# Fitting a nanobody around a helical tyrosine

A tyrosine sits on a helix of our target, a PCRF domain-containing protein, offering a broad ring among charged neighbours. The binder is a 122-residue nanobody. Every structure and outcome here comes from computer prediction, not from experiment.

Target sequence: MTTIPVKKELLEELVDLKLKFLYDEIDKILAKWSYESPTQLLQDAKTGVLEEAEDDAITLKHLIDQREELFNLKRDWNNL

Starting nanobody: QVQLQESGGGSVQAGGSLTLSCAASGYTGPVITMGWFRQAPGKENEGVAAINFGGSRITYADSVKGRFTISRDNAKDTVYLRMNSLKPEDTAIYYCASRAYDEENDKVIKYWGQGTQVTVSS

Folding the sequences together gives this model.
Amino acid sequence: MTTIPVKKELLEELVDLKLKFLYDEIDKILAKWSYESPTQLLQDAKTGVLEEAEDDAITLKHLIDQREELFNLKRDWNNL
Amino acid sequence: QVQLQESGGGSVQAGGSLTLSCAASGYTGPVITMGWFRQAPGKENEGVAAINFGGSRITYADSVKGRFTISRDNAKDTVYLRMNSLKPEDTAIYYCASRAYDEENDKVIKYWGQGTQVTVSS
């Protein structure tokens, strides 16, 4: 795999835009099911499954995992 | 602390136009959507219009489609509601509202402005 040098500020801007996109996607799922908390929705889907919530819960978990990866990346940059 | 400050309300004749604006400040996490609700005397709150950060997700109440336009200036954290072809039925207090993410508590929080009166006379 080829790597390319880039400015840190550009990467930070792209990560911030991706985070905003992730929050919009998370909120769409939360709003659809009338939840405020992703953790609560994931738990309720796991323990008292609504038939149509299972797919949205899988998507929500992926969105949260992506957000955590980006949070970890930003933390690593601040620890240079 | 979060503040939503509406402006642009007032009185207008039927068929007229008004533009509301709502300036937002004080968020500690990302603002996801902003929008407008209204409450006419003796009625429940009605969602009027909402827009997300990128402008790709816009919703309108059926009663205002084609007459109202919502837009957002992300550089100013301000949302606008351009209201054309106003009817007496549009008379209400209009509230700015937002959905923002509270990263500390990992949940969505809803915020409300104080409201601005719109009066449409026949």
């Amino acid at each position: 795999m080829t790597t390319i040098p880039v400015k840190k500020e550009l990467l930070e801007e792209l990560v911030d835009l991706k985070l905003k996109f992730l929050y919009d996607e998370i909120d769409k799922i939360l709003a659809k099911w009338s939840y405020e908390s992703p953790t609560q929705l994931l738990q309720d889907a796991k323990t008292g499954v609504l038939e149509e919530a299972e797919d949205d819960a899988i998507t929500l978990k992926h969105l949260i995992d992506q957000r955590e990866e980006l949070f970890n990346l930003k933390r690593d940059w601040n620890n240079l | 602390q979060v503040q939503l400050q509406e402006s642009g309300g007032g009185s207008v004749q039927a068929g007229g136009s008004l533009t509301l604006s709502c300036a937002a400040s004080g968020y500690t996490g990302p603002v996801i959507t902003m929008g407008w609700f209204r409450q006419a005397p003796g009625k429940e709150n009605e969602g009027v219009a909402a827009i997300n950060f990128g402008g790709s997700r816009i919703t309108y109440a059926d009663s205002v489609k084609g007459r109202f336009t919502i837009s957002r200036d992300n550089a100013k954290d301000t949302v606008y509601l351009r209201m054309n072809s106003l009817k007496p039925e549009d008379t209400a207090i209009y509230y700015c509202a937002s959905r923002a993410y509270d990263e500390e508590n990992d949940k969505v929080i809803k915020y409300w402005g104080q409201g601005t009166q719109v009066t449409v006379s026949s």

That tyrosine is the target's Tyr23, near Asp24 and Asp27. Changes are always to the nanobody, whose binding loops are CDR1, CDR2 and CDR3. Numbering is sequential, with no antibody scheme applied.

## 1. What does serine do at position 108?

In CDR3, p.Val108Ser replaces a valine whose backbone hydrogen-bonds to that of target Glu36. The predicted effect is strongly negative, and the starting design stays. No reliable binding arrangement emerges. Serine could make the same backbone bond, so the contacts offer no explanation.

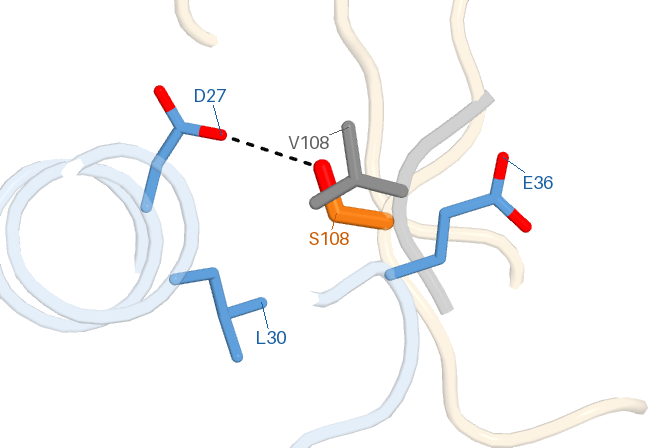
The p.Val108Ser change near target Asp27, Leu30 and Glu36, with the old side chain gray, the new one orange and target residues blue. Only one of the repeated predictions is pictured each time, with dashes for its possible hydrogen bonds; some don't hold up in repeat predictions, and the text doesn't count them.

## 2. Does a methyl group matter in CDR2?

The change p.Gly54Ala alters a residue with no consistent target contact. It is predicted to stabilize the complex and enters the running best. Alanine makes no consistent contact either, but may help by restricting the loop's flexibility.

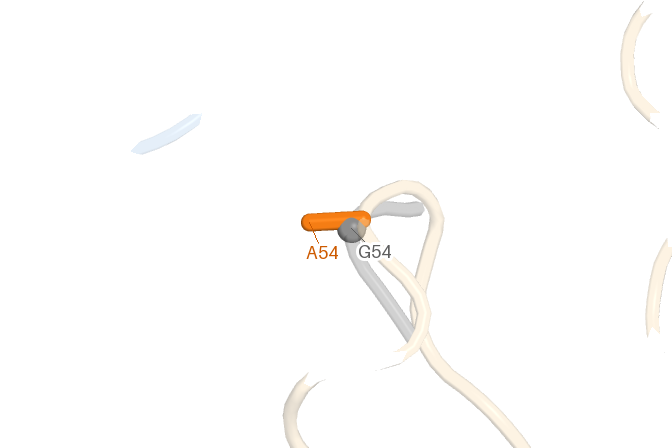
The p.Gly54Ala change, with no target residue near enough to draw.

## 3. How does tryptophan fare at position 101?

CDR3's Tyr101 rests against target Tyr23 and Pro38 and hydrogen-bonds to Arg67. With p.Tyr101Trp, the predicted effect is about neutral, so tyrosine stays. The larger ring also reaches target Ile26 and Leu30, but the Arg67 bond goes, as does the binder's Glu103 packing on Tyr23. Gains and losses may cancel.

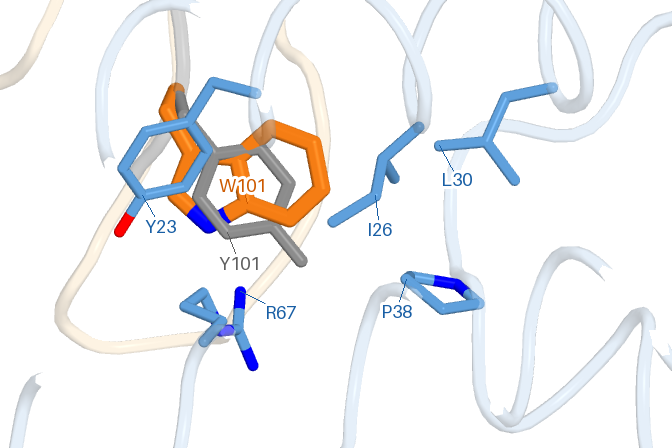
The p.Tyr101Trp change among target Tyr23, Ile26, Leu30, Pro38 and Arg67.

## 4. What about changing CDR1 and CDR3 together?

This candidate is p.Ile32Leu/p.Thr33Tyr/p.Lys107Arg. Ile32 lies against target Tyr23 and Asp27, Thr33 grazes Asp24 and Asp27, and Lys107 brushes Glu36 and Ser37. The trio is predicted to destabilize the complex severely and is dropped. Leu32 keeps isoleucine's contacts, Tyr33 grazes Asp27, and Arg107 leans on Ser37. These small differences neither explain the loss nor identify a culprit.

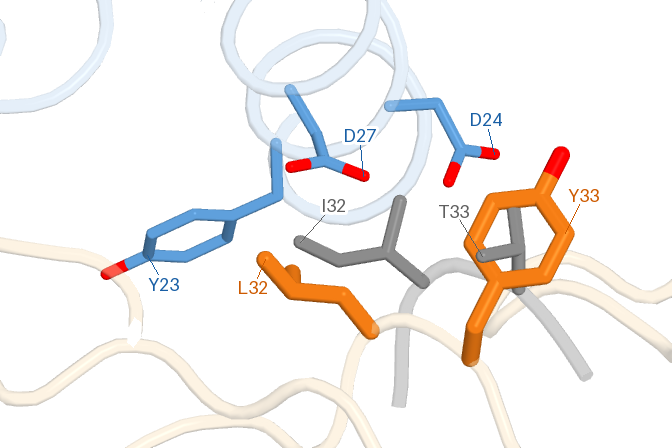
The p.Ile32Leu/p.Thr33Tyr changes beside target Tyr23, Asp24 and Asp27.

## 5. Can position 32 be polar?

With p.Ile32Thr, a smaller side chain bearing a hydroxyl takes over from the isoleucine against target Tyr23 and Asp27. The predicted effect is sharply negative, and Ile32 stays. The binder has no dependable placement, perhaps because threonine offers too little nonpolar surface to the tyrosine ring.

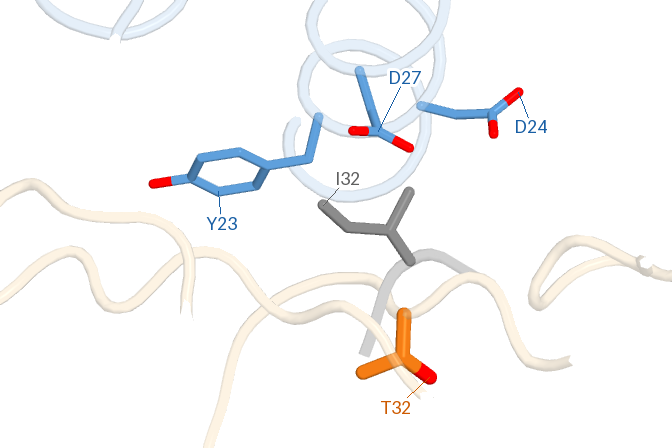
The p.Ile32Thr change, overlaid on the earlier pose, near target Tyr23, Asp24 and Asp27.

## 6. How does histidine compare with glutamate at 103?

CDR3's Glu103 hydrogen-bonds to target Tyr23 and packs against both it and Phe71. The change p.Glu103His is predicted to destabilize the complex greatly and is discarded. Histidine retains only Phe71, suggesting that a stiff ring follows Tyr23 less well than a flexible chain.

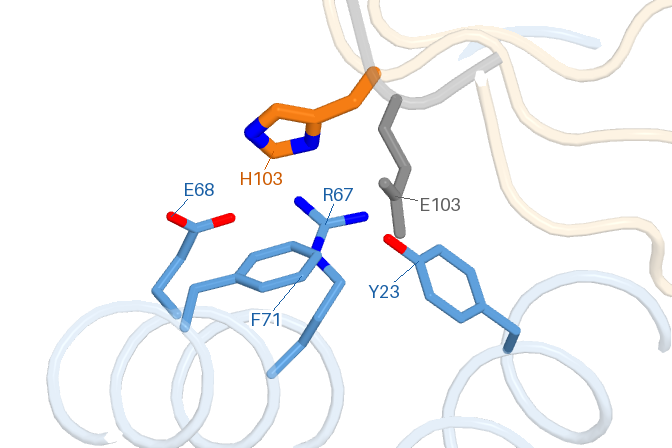
The p.Glu103His change with target Tyr23, Arg67, Glu68 and Phe71.

## 7. Is a ring needed at position 101?

The change p.Tyr101Val removes the ring that meets target Tyr23 and Pro38, along with its hydrogen bond to Arg67. Here the predicted effect is strongly negative, so Tyr101 remains. No convincing complex forms. Since tryptophan loses that bond at little overall cost, missing bulk is the likelier cause.

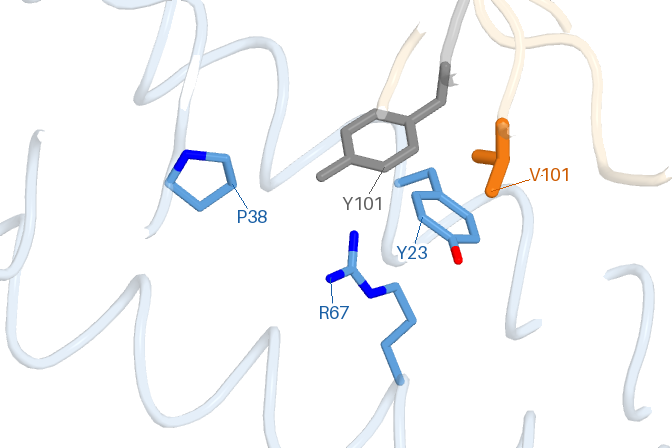
The p.Tyr101Val change near target Tyr23, Pro38 and Arg67.

## 8. Does the length of an acid matter?

CDR3's Asp106 forms a salt bridge, a pairing of opposite charges, with target Arg67. Lengthening it through p.Asp106Glu is predicted to destabilize the complex, and aspartate stays. Glutamate loses the bridge and only skims target Ser37, Pro38 and Thr39. The binder shifts, and its Glu103 stops packing on Tyr23. The bridge apparently depends on reach as well as charge.

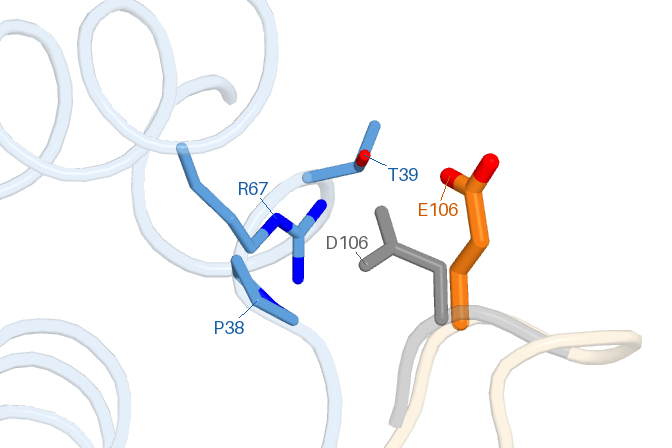
The p.Asp106Glu change beside target Pro38, Thr39 and Arg67.

## 9. What does serine 108 do alongside alanine 54?

The change p.Val108Ser returns, again replacing the valine whose backbone pairs with target Glu36. This time the predicted effect is positive, and serine joins the running best.

Ser108 keeps the backbone bond and adds a hydrogen bond to target Asp27, a plausible source of the gain. The binder's Phe53 also picks up Phe21, and Lys107 settles against Glu36. Only Ala54 separates this candidate from the first, so serine's value seems to depend on context.

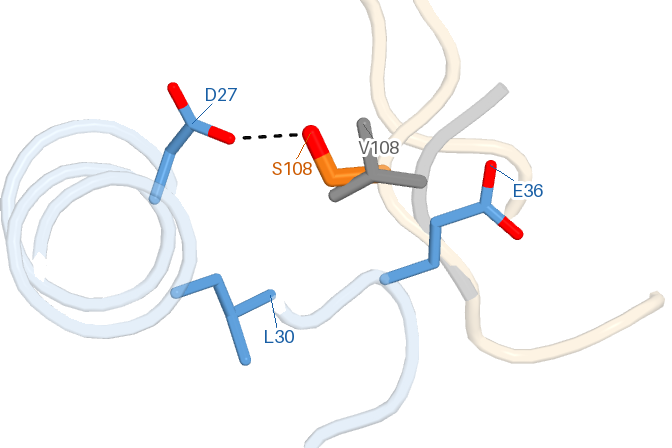
The p.Val108Ser change with target Asp27, Leu30 and Glu36.

## 10. Can the central contacts take different shapes?

Next comes p.Ile32Phe/p.Arg99Thr/p.Tyr101Ile. Ile32 touches target Tyr23, Asp24 and Asp27, CDR3's Arg99 salt-bridges to Asp27, and Tyr101 meets Tyr23 and Pro38. A large negative effect is predicted, and none is kept. The binder's position becomes uncertain. Crowding at 32, lost charge at 99 or lost bulk at 101 could each contribute.

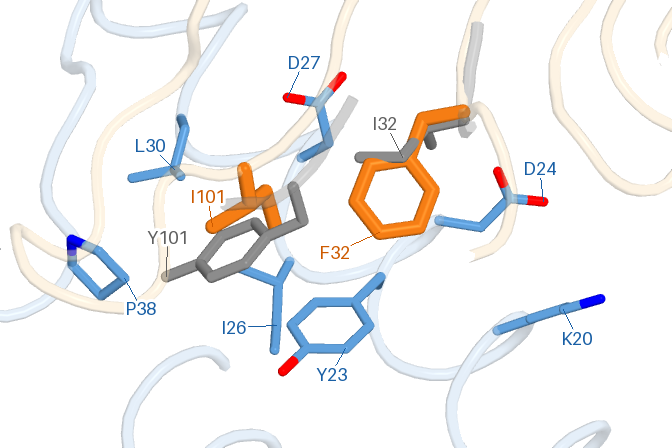
The p.Ile32Phe/p.Tyr101Ile changes, overlaid on the earlier pose, around target Tyr23, Asp27 and Pro38.

## 11. What happens with threonine at position 30?

In CDR1, p.Pro30Thr replaces a proline lying against target Tyr23. It is predicted to destabilize the complex badly, so proline stays. No trustworthy pose results. Proline probably supplies both a nonpolar contact and a rigid loop.

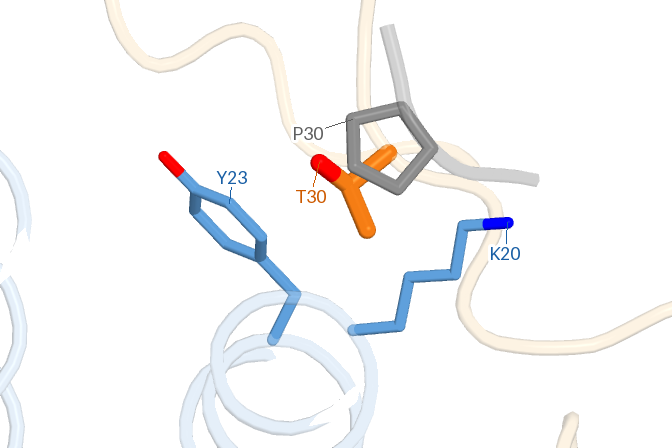
The p.Pro30Thr change, overlaid on the earlier pose, near target Lys20 and Tyr23.

## 12. How adaptable are the site's two flanks?

In p.Phe53Asn/p.Asp106Lys/p.Ser108Gly, CDR2's Phe53 covers target Leu17, Lys20 and Phe21, with a backbone bond to Asp24. Asp106 pairs with Arg67, while Ser108 bonds to Asp27 and Glu36. The predicted effect is heavily negative, leaving the running best unchanged. The binder finds no clear seat. Losing a ring and a hydroxyl could hurt, as could lysine facing positive Arg67, but their shares are unknown.

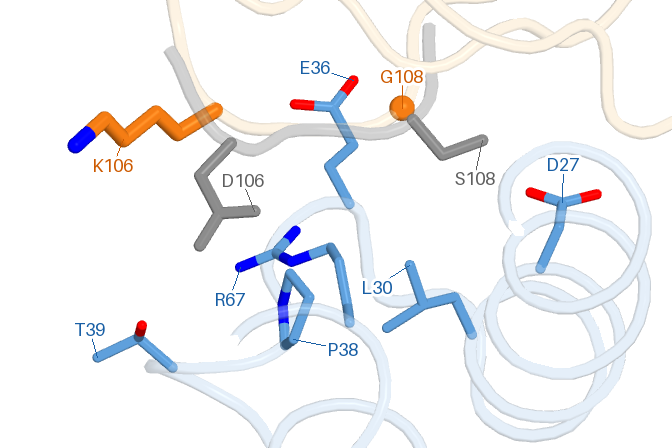
The p.Asp106Lys/p.Ser108Gly changes, overlaid on the earlier pose, near target Asp27, Glu36 and Arg67.

## 13. What if three neighbours of Tyr23 change at once?

The candidate p.Ile32Leu/p.Tyr101Trp/p.Glu103Met alters three residues touching target Tyr23. Ile32 also meets Asp24 and Asp27, Tyr101 meets Pro38, and Glu103 hydrogen-bonds to the tyrosine. The combination is predicted to stabilize the complex and becomes the running best.

Leu32 holds Tyr23 and Asp27, Trp101 spans Tyr23, Ile26, Leu30 and Pro38, and Met103 lies against Tyr23 without a hydrogen bond. In CDR2, Phe53 gains packing on target Asp24 and Arg57 a salt bridge to it. A more nonpolar surround may suit the tyrosine, though no single change can take the credit.

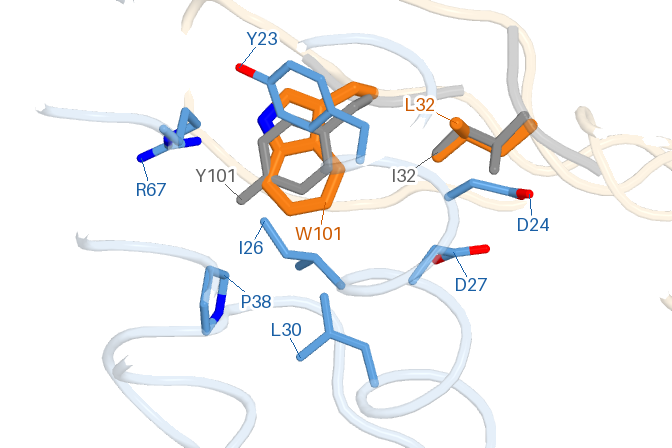
The p.Ile32Leu/p.Tyr101Trp changes around target Tyr23, Ile26, Asp27, Leu30 and Pro38.

## 14. How does valine fit at position 32?

The change p.Leu32Val shortens the side chain against target Tyr23 and Asp27. Its predicted effect is negative, and leucine stays. Valine keeps both contacts and adds Asp24, while the binder's Ile109 gains Glu36. The contacts don't explain the decline, though valine may fill the space less snugly.

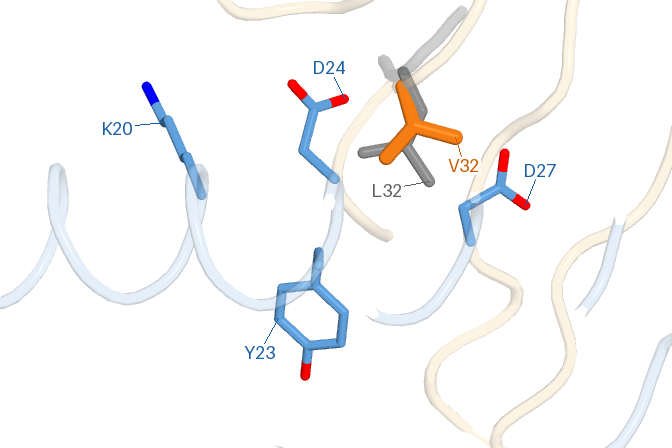
The p.Leu32Val change beside target Lys20, Tyr23, Asp24 and Asp27.

## 15. Can alanine stand in for proline?

Pro30 now touches target Lys20 as well as Tyr23. Trimming it with p.Pro30Ala is predicted to destabilize the complex, so proline is retained. Alanine makes no lasting contact. As with threonine, the proline ring's shape and rigidity seem to be missed.

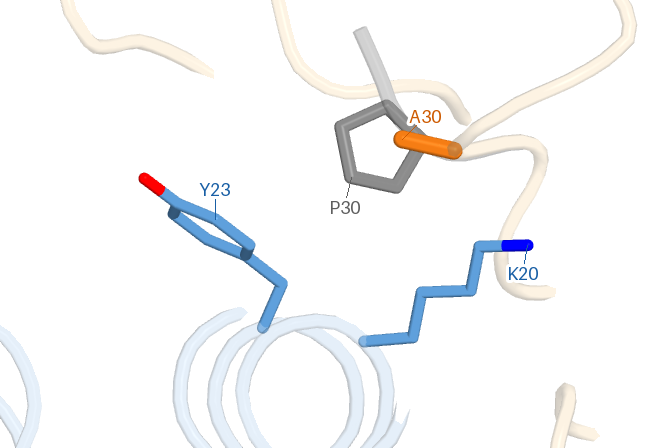
The p.Pro30Ala change near target Lys20 and Tyr23.

## 16. Are serine and threonine interchangeable at 108?

The change p.Ser108Thr adds a methyl to the residue bonding with target Asp27 and the Glu36 backbone. The predicted effect is negative, and serine remains. Threonine keeps the backbone pairing and gains another bond to Glu36's backbone, but loses Asp27. Branching may steer the hydroxyl away from the more useful partner.

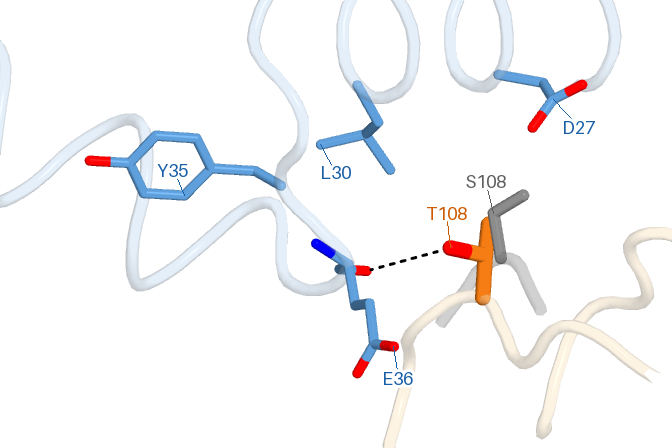
The p.Ser108Thr change with target Asp27, Leu30, Tyr35 and Glu36.

## 17. What follows from a change in each loop?

In p.Leu32Phe/p.Arg57Lys/p.Asp106Ser, Leu32 touches target Tyr23 and Asp27, and Asp106 pairs with Arg67. Arg57 salt-bridges to Asp24 and Glu25, bonds to Asp24's backbone and lies against the like-charged Lys28. The set is predicted to destabilize the complex markedly and is dropped. No credible pose appears. Phenylalanine may crowd the site and serine cannot form a salt bridge, but no cause is isolated.

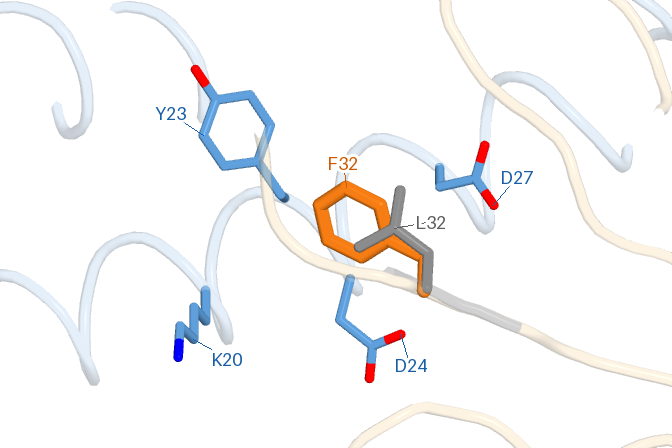
The p.Leu32Phe change, overlaid on the earlier pose, near target Lys20, Tyr23, Asp24 and Asp27.

## 18. How do two lysines and a proline fare?

The candidate p.Arg57Lys/p.Asp106Lys/p.Ile109Pro replaces the partner of target Asp24 and Glu25, the partner of Arg67, and a CDR3 residue grazing Glu36. The predicted effect is strongly negative, and the running best stands. Placement is again unreliable. Lysine offers fewer hydrogen bonds than arginine, Lys106 may repel Arg67, and proline may distort the loop; any could matter.

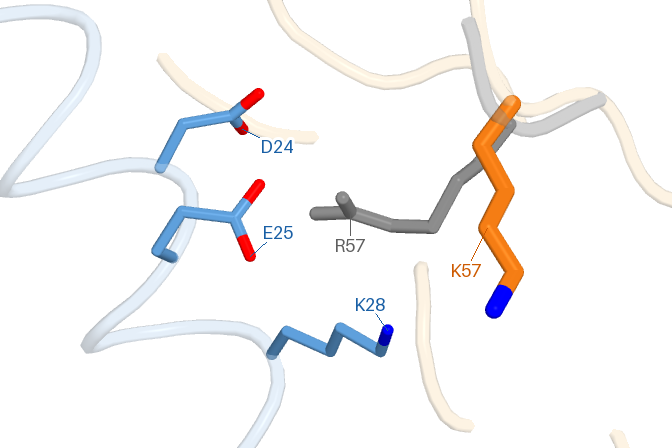
The p.Arg57Lys change, overlaid on the earlier pose, beside target Asp24, Glu25 and Lys28.

## What does this target want?

The overall best is candidate 13, carrying p.Ile32Leu/p.Gly54Ala/p.Tyr101Trp/p.Glu103Met/p.Val108Ser. Its interface is modelled with confidence, and its predicted binding is far better than the start's.

Final nanobody: QVQLQESGGGSVQAGGSLTLSCAASGYTGPVLTMGWFRQAPGKENEGVAAINFAGSRITYADSVKGRFTISRDNAKDTVYLRMNSLKPEDTAIYYCASRAWDMENDKSIKYWGQGTQVTVSS

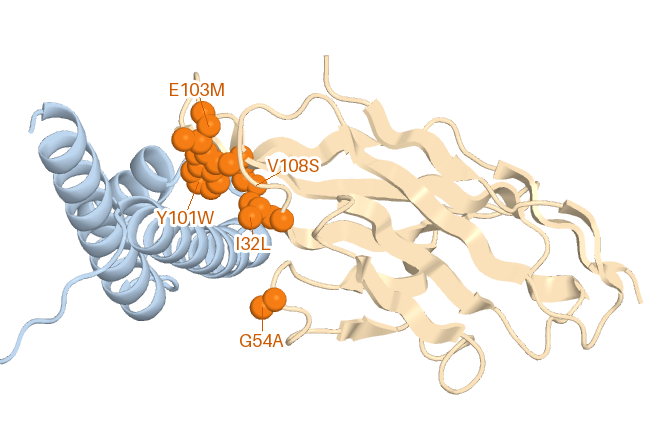
The whole final complex, with the target pale blue, the binder pale orange and changed side chains as orange spheres.

The predictions favor surrounding target Tyr23 with nonpolar surface: proline at binder position 30, leucine or isoleucine at 32, a large aromatic at 101 and a flexible chain such as methionine at 103. In CDR2 they favor Ala54, whose backbone bonds to target Asp24 in the final model.

Around that core, they favor precise polar partners: Asp106 for target Arg67 and, with Ala54 present, Ser108 for Asp27 and the Glu36 backbone. The binder's Asn52 and Arg57 hold Asp24, Arg99 pairs with Asp27, and Phe53 covers Leu17, Lys20 and Phe21, though none of these four was changed alone.

The predictions argue against shrinking positions 32 or 101, replacing Pro30, putting histidine at 103 or lengthening Asp106. Even swaps that look conservative can cost an important modelled contact.